Side-chain changes in a nanobody against a Bacteroidales MIP18 family-like protein

The starting design is a nanobody modelled against a MIP18 family-like domain-containing protein from Bacteroidales, with all three CDRs and part of its framework touching the target.

Target: MTQEEKTKIEEKIVDVLKTVYDPEIPVNIYDLGMIYKIDVDDKGNLDMDMTFTAPSCPAADFILEDVRTKVESVEGVKSANINLVFEPAWDQSMMSEEARVELGFE

Starting nanobody: QVQLQESGGGLVQAGGSLRLSCAASGYTDSAYFEGWYRQAPGKEREFVAAILWDGVTFYADSVKGRFTISRDNAKNTVYLQMNSLKPEDTAVYYCAAIVYYEGYEIYWGQGTQVTVSS

Modelled complex:
């Protein structure tokens, strides 16, 4: 597929990630800064790196299953490999300023 | 449109109990989830408890075994039963809901004060 086609698929992936919310910090996981990498190859295979806001996130299984279901539903995604990474460790500076204001951090 | 209204806060002695209510209006479908959050003076807002659309619940470690979140769908109301209260539970408690209304959006209540005296 072309680079333009890959970019459109990546945009749709971002759109669905914005519908996944963390119950602990109730912001969508994309704006929360939990997504470190989105890579779609020429065959539509997604390789994605994501993290959690804490090492022992109680909602981890819920978030992962919701992410997997939603990214696999994107037209043009043939498979999804979701890697859990903890380097760099997540911190509050990774979320958008709009999200910080909404949560009452600033 | 969507409105959340907390009630049930107040002053209570350590070891006591309170029940918070969050009455919702302006949506008829199940929320993606509803939750309780709290903010003590000089601290950031922190997670307390959440209940998903399917009834699965999550709790902060600091409240597990003492607090229970529940939902009464007939009243469109979410509750937080708080038992064995400690002075460190003193905060403004906010309810929130993630609701689909032309996209997923978060809605917050105005907050209710809980003060636990020693």
């Amino acid at each position: 597929m072309t680079q333009e086609e890959k970019t459109k698929i990546e945009e749709k992936i971002v759109d669905v990630l914005k519908t996944v919310y963390d119950p602990e910090i109730p912001v969508n996981i994309y704006d929360l800064g939990m997504i470190y990498k989105i890579d779609v190859d020429d065959k539509g295979n997604l390789d994605m790196d994501m993290t959690f806001t804490a090492p022992s996130c109680p909602a981890a299984d819920f978030i992962l299953e919701d992410v997997r279901t939603k990214v696999e539903s994107v037209e043009g995604v043939k498979s999804a490999n979701i890697n859990l990474v903890f380097e760099p460790a997540w911190d509050q500076s990774m979320m958008s300023e709009e999200a910080r204001v909404e949560l009452g951090f600033e | 449109q969507v409105q959340l209204q907390e009630s049930g806060g107040g002053l209570v002695q350590a070891g006591g109990s309170l029940r918070l209510s969050c009455a919702a209006s302006g949506y008829t479908d199940s929320a993606y989830f509803e939750g309780w959050y709290r903010q003590a003076p000089g601290k950031e807002r922190e997670f307390v408890a959440a209940i998903l659309w399917d009834g699965v619940t999550f709790y902060a470690d600091s409240v597990k075994g003492r607090f229970t979140i529940s939902r009464d769908n007939a009243k469109n109301t979410v509750y937080l039963q708080m038992n064995s209260l400690k002075p460190e539970d003193t905060a403004v408690y906010y309810c929130a809901a993630i609701v689909y209304y032309e996209g997923y959006e978060i809605y917050w209540g105005q907050g209710t004060q809980v003060t636990v005296s020693s």

Numbering is sequential along each chain and follows no antibody scheme. The nanobody gathers around the target loop from V20 to P26, using F33 in CDR1, I98, Y104 and I106 in CDR3, and framework residues Y37, F47 and W108. Its L52, W53 and Y32 meet F62 on a target helix, while its F58 spans target P23, P58 and A59. Every structure and outcome here is a computational prediction, judged at the interface and not measured.

Round 1 changes the starting nanobody by F33T, removing a ring that lies against target Y21, D22, P23 and P26. Predicted binding is far weaker, and no reliable pose emerges. Threonine is probably too small to cover this stretch of loop.

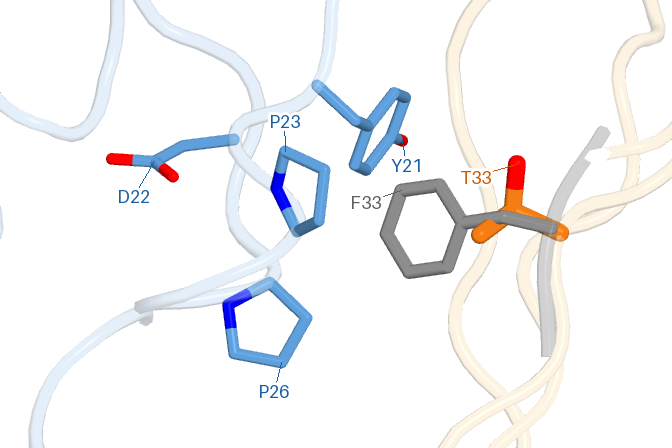
F33T is overlaid on the earlier pose, with the old side chain gray, the new one orange and target Y21, D22, P23 and P26 blue. Here and below, any dashes link polar atoms that lie close in one sampled model; only those that persist from model to model count as bonds in the text.

Round 2 tries I98L, where the isoleucine rests on target Y21. The change is expected to reduce affinity sharply, and the variant cannot be placed with confidence. Since the two side chains are isomers, the position of the branch may matter more than hydrophobicity alone.

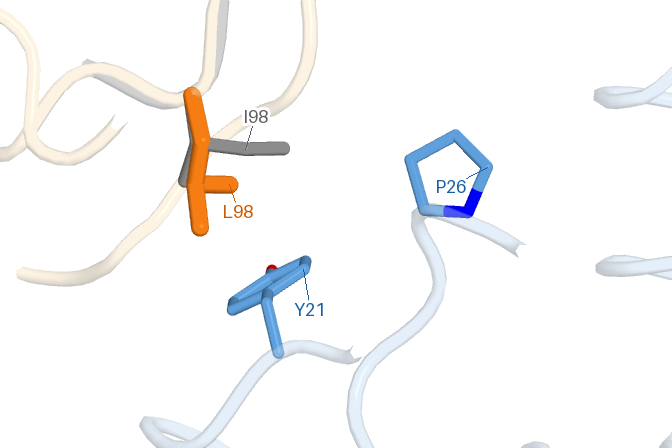
I98L is laid onto the earlier pose beside target Y21 and P26.

In round 3, F58K replaces the CDR2 ring that touches target P23, P58 and A59. Predicted binding becomes much weaker, with no dependable pose. A flexible, charged lysine is plausibly a poor partner for this nonpolar patch.

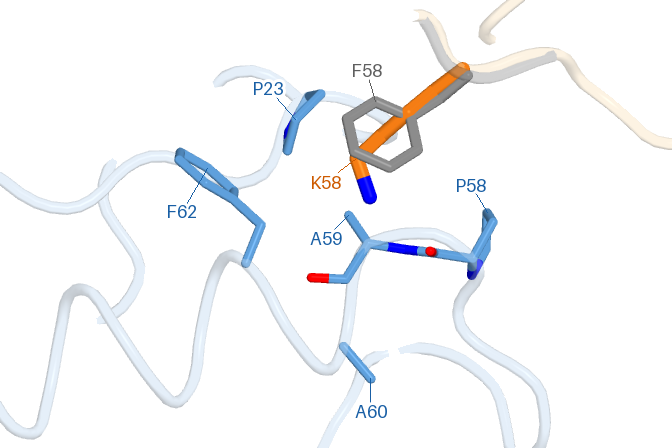
F58K is superimposed on the earlier pose near target P23, P58, A59 and F62.

Round 4 combines F58Y, at that same patch, with I106R, where the isoleucine contacts target P26 and E102. Together they are expected to reduce affinity greatly. The pose is uncertain, and the cost could come from the added hydroxyl, the arginine or both.

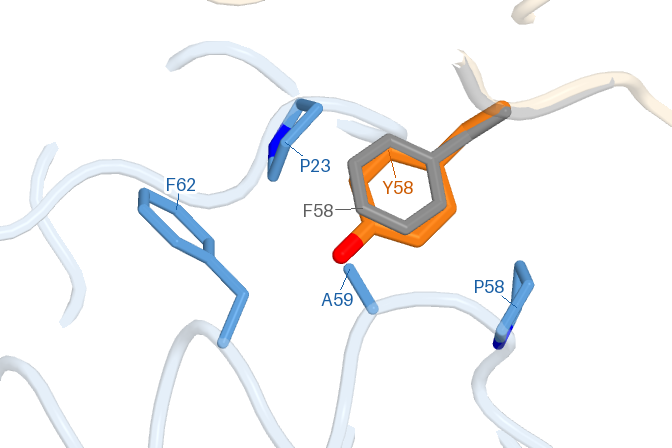
F58Y is overlaid on the earlier pose with target P23, P58, A59 and F62.

Round 5 makes A50F in CDR2, where alanine only grazes target P23. Predicted binding is weaker. No trustworthy pose shows why, but a phenyl ring may be more than the space can hold.

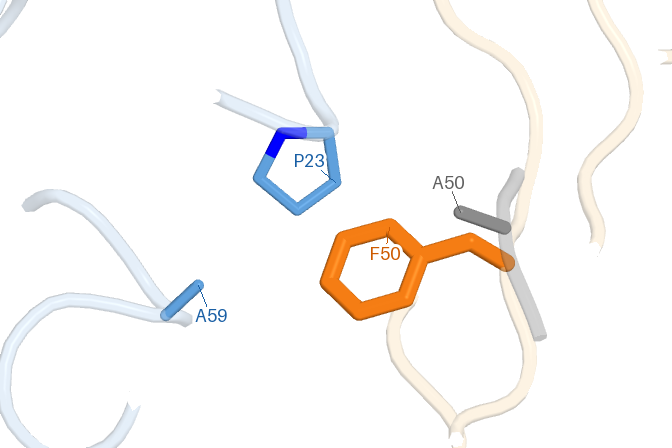
A50F is shown with target P23 and A59.

Round 6 brings F58L, again replacing the ring on target P23, P58 and A59. This is expected to reduce affinity, though less than lysine does. The pose is unsettled; leucine keeps the nonpolar character but presumably offers too little flat surface.

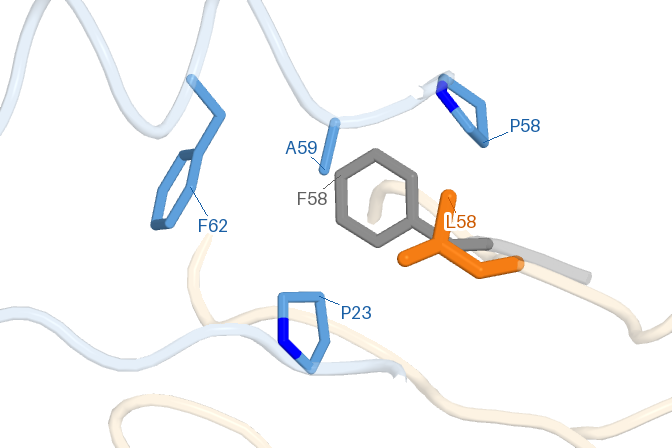
F58L appears beside target P23, P58, A59 and F62.

Round 7 exchanges the same ring through F58W. Predicted binding is about the same, so the starting design remains the running best. Tryptophan touches the same target residues, suggesting that an aromatic face suits this patch and extra bulk adds little.

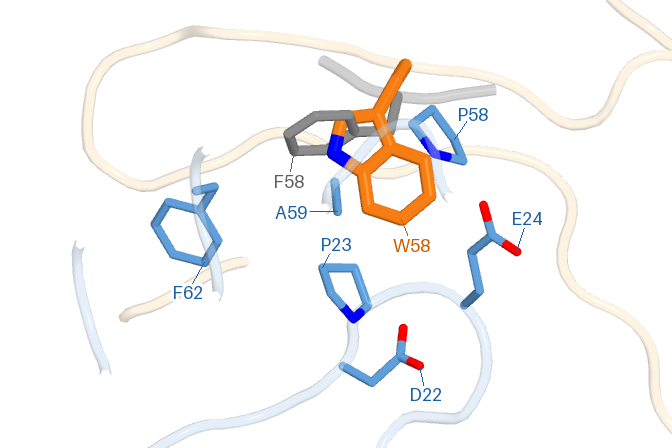
F58W is drawn among target D22, P23, E24, P58, A59 and F62.

Round 8 pairs I98H and G103Y in CDR3. The isoleucine leans on target Y21, while the glycine has no consistent target contact. Predicted binding is far weaker, and the complex has no convincing pose. A polar histidine may fit poorly, or losing glycine may strain CDR3.

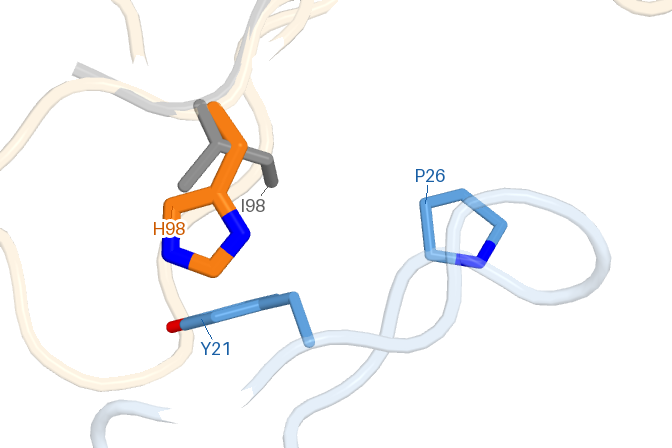
I98H is laid onto the earlier pose next to target Y21 and P26.

Round 9 introduces L52F in CDR2, where leucine touches target F62. The change is expected to enhance affinity greatly, and this variant becomes the running best. The new ring reaches both target P23 and F62, probably helping by bridging loop and helix. Elsewhere, nanobody Y32 gains contact with target V20, and nanobody D54 and V56 settle against target F62, although nanobody E44 loses its hydrogen bond to target Q92.

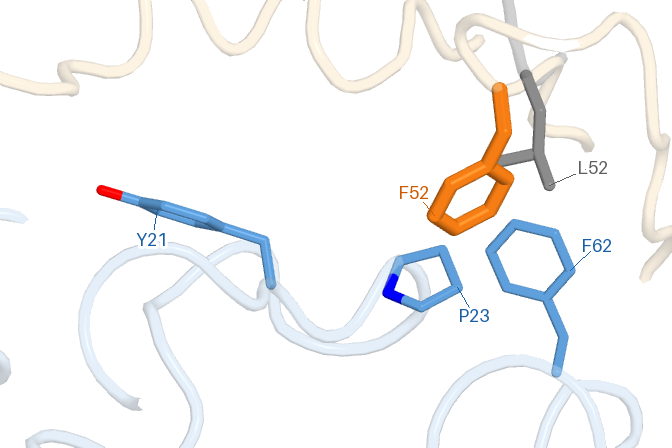
L52F is shown with target Y21, P23 and F62.

Round 10 adds F33Y and I106T to that design. The phenylalanine covers target Y21, D22, P23 and P26, and the isoleucine meets target P26. Predicted binding is stronger, so both changes join F52 in the running best. Nanobody Y33 lies along target Y21 to P23 and hydrogen-bonds to the backbone of target D22. Nanobody T106 keeps contact with target P26 and hydrogen-bonds to its backbone, while nanobody F52 now also reaches target I63. The hydroxyls may help by pairing with available backbone groups, though neither change can be credited alone.

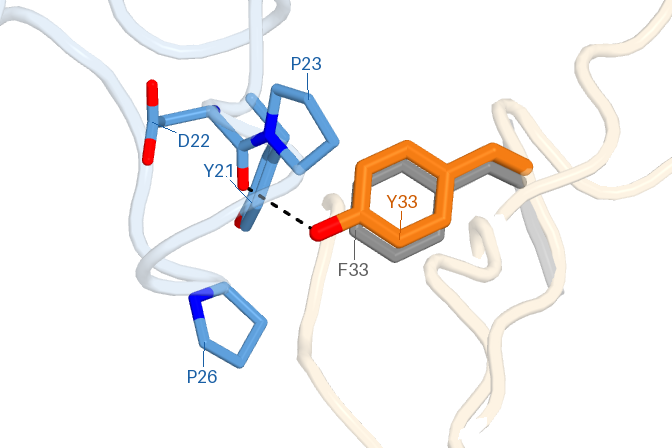
F33Y appears with target Y21, D22, P23 and P26.

Round 11 tests Y32M in CDR1. The tyrosine contacts target V20, Y21 and D66, forming a hydrogen bond with the aspartate. Much weaker predicted binding follows, without a reliable pose. Methionine lacks both ring and hydroxyl, and either loss could be responsible.

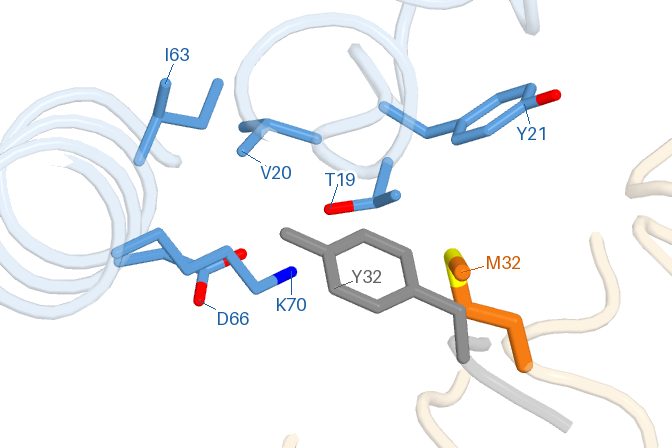
Y32M is drawn with target T19, V20, Y21, I63, D66 and K70.

In round 12, Y33H replaces the tyrosine that lines target Y21 to P23 and bonds to the target D22 backbone. This is expected to reduce affinity severely, and the binding geometry is unclear. Histidine's smaller, more polar ring probably reproduces neither the packing nor the reach of tyrosine.

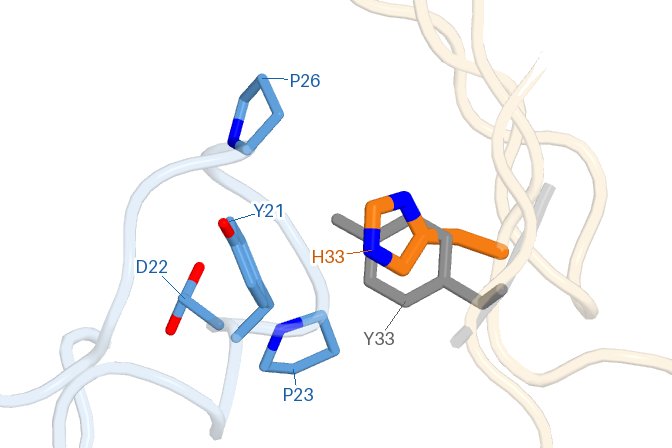
Y33H is shown beside target Y21, D22, P23 and P26.

Round 13 makes D54H and V56L, at CDR2 positions that both touch target F62. Predicted binding is far weaker. Both new side chains still touch that ring, so the contacts do not explain the loss.

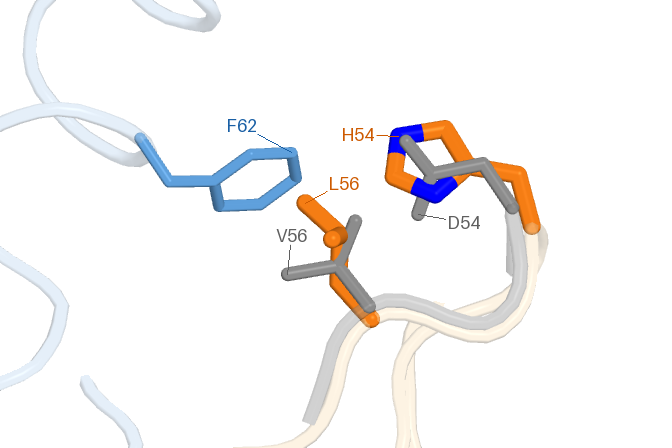
D54H and V56L are shown with target F62.

Round 14 combines F52L and T106D. The phenylalanine spans target P23, F62 and I63, and the threonine rests on target P26 and bonds to its backbone. The pair is expected to reduce affinity greatly, and no firm pose results. Besides the lost ring, a charged aspartate cannot donate a hydrogen bond to a backbone carbonyl, which may add to the cost.

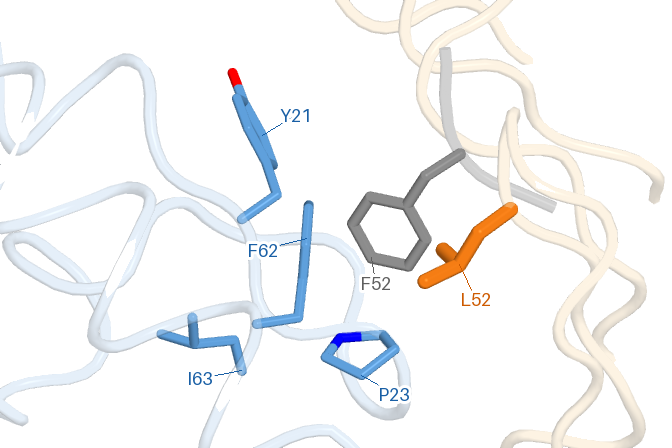
F52L, from the paired change, appears with target Y21, P23, F62 and I63.

Round 15 makes F52L alone, taking the same ring away from target P23, F62 and I63. Predicted binding is again far weaker. Leucine reaches only target F62; nanobody Y32 also loses packing against target V20 and D66, and nanobody D54 parts from target F62. This largely mirrors round 9 and suggests that the ring helps seat other interface residues.

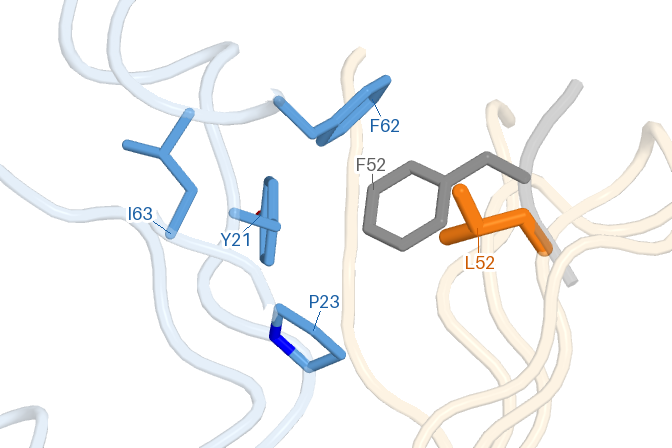
The single change F52L is drawn with target Y21, P23, F62 and I63.

Round 16 tries A50V, at the alanine that just brushes target P23. The change is expected to enhance affinity and is carried into the running best. Valine now sits against the proline. Given the phenylalanine result in round 5, albeit on an earlier design, the likely explanation is a small gap that takes only a modest side chain.

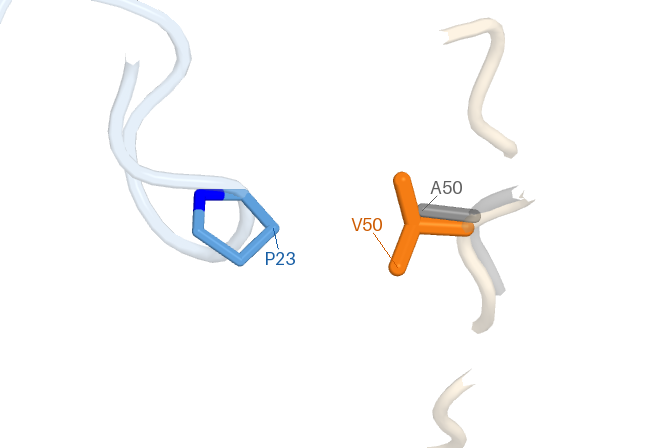
A50V is shown next to target P23.

Round 17 couples D54W with I98N, replacing residues that contact target F62 and Y21, respectively. Predicted binding is much weaker, and the nanobody's placement is uncertain. Tryptophan may crowd the helix, or asparagine may give up nonpolar packing; the two effects cannot be separated.

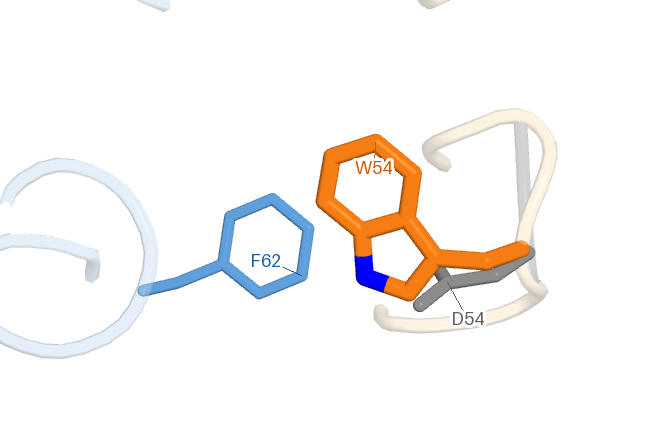
D54W is overlaid on the earlier pose beside target F62.

The overall best is the round 16 design, which carries F33Y, A50V, L52F and I106T. Its interface is modelled with confidence, and its predicted binding is far stronger than that of the starting nanobody.

Final nanobody: QVQLQESGGGLVQAGGSLRLSCAASGYTDSAYYEGWYRQAPGKEREFVAVIFWDGVTFYADSVKGRFTISRDNAKNTVYLQMNSLKPEDTAVYYCAAIVYYEGYETYWGQGTQVTVSS

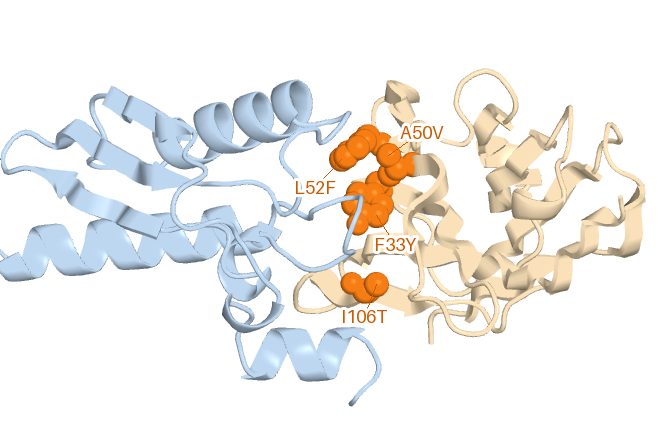
The whole final complex shows the target in pale blue and the nanobody in pale orange, with side chains that differ from the start as orange spheres.

For this target, the predictions favor a binder that surrounds the loop at target Y21, P23 and P26 with closely fitting, largely aromatic side chains and also reaches target F62. The clearest preference is phenylalanine at binder position 52, linking those two surfaces. They also favor valine at binder position 50, phenylalanine or tryptophan at 58, tyrosine at 32 and isoleucine at 98. Binder Y33 and T106 are favored as a pair, with hydrogen bonds to the target loop's backbone. Binder Y37, F47, Y104 and W108 complete the modelled grip but are never varied.

The predictions argue against small or more polar replacements such as threonine and histidine at binder position 33, methionine at 32, a bulky ring at 50, lysine at 58, and even a conservative-looking leucine at 52, 58 or 98. Larger residues at binder positions 54, 56 and 103, polar ones at 98 and charged ones at 106 also fare poorly, but appear only in paired changes, so those warnings are less certain.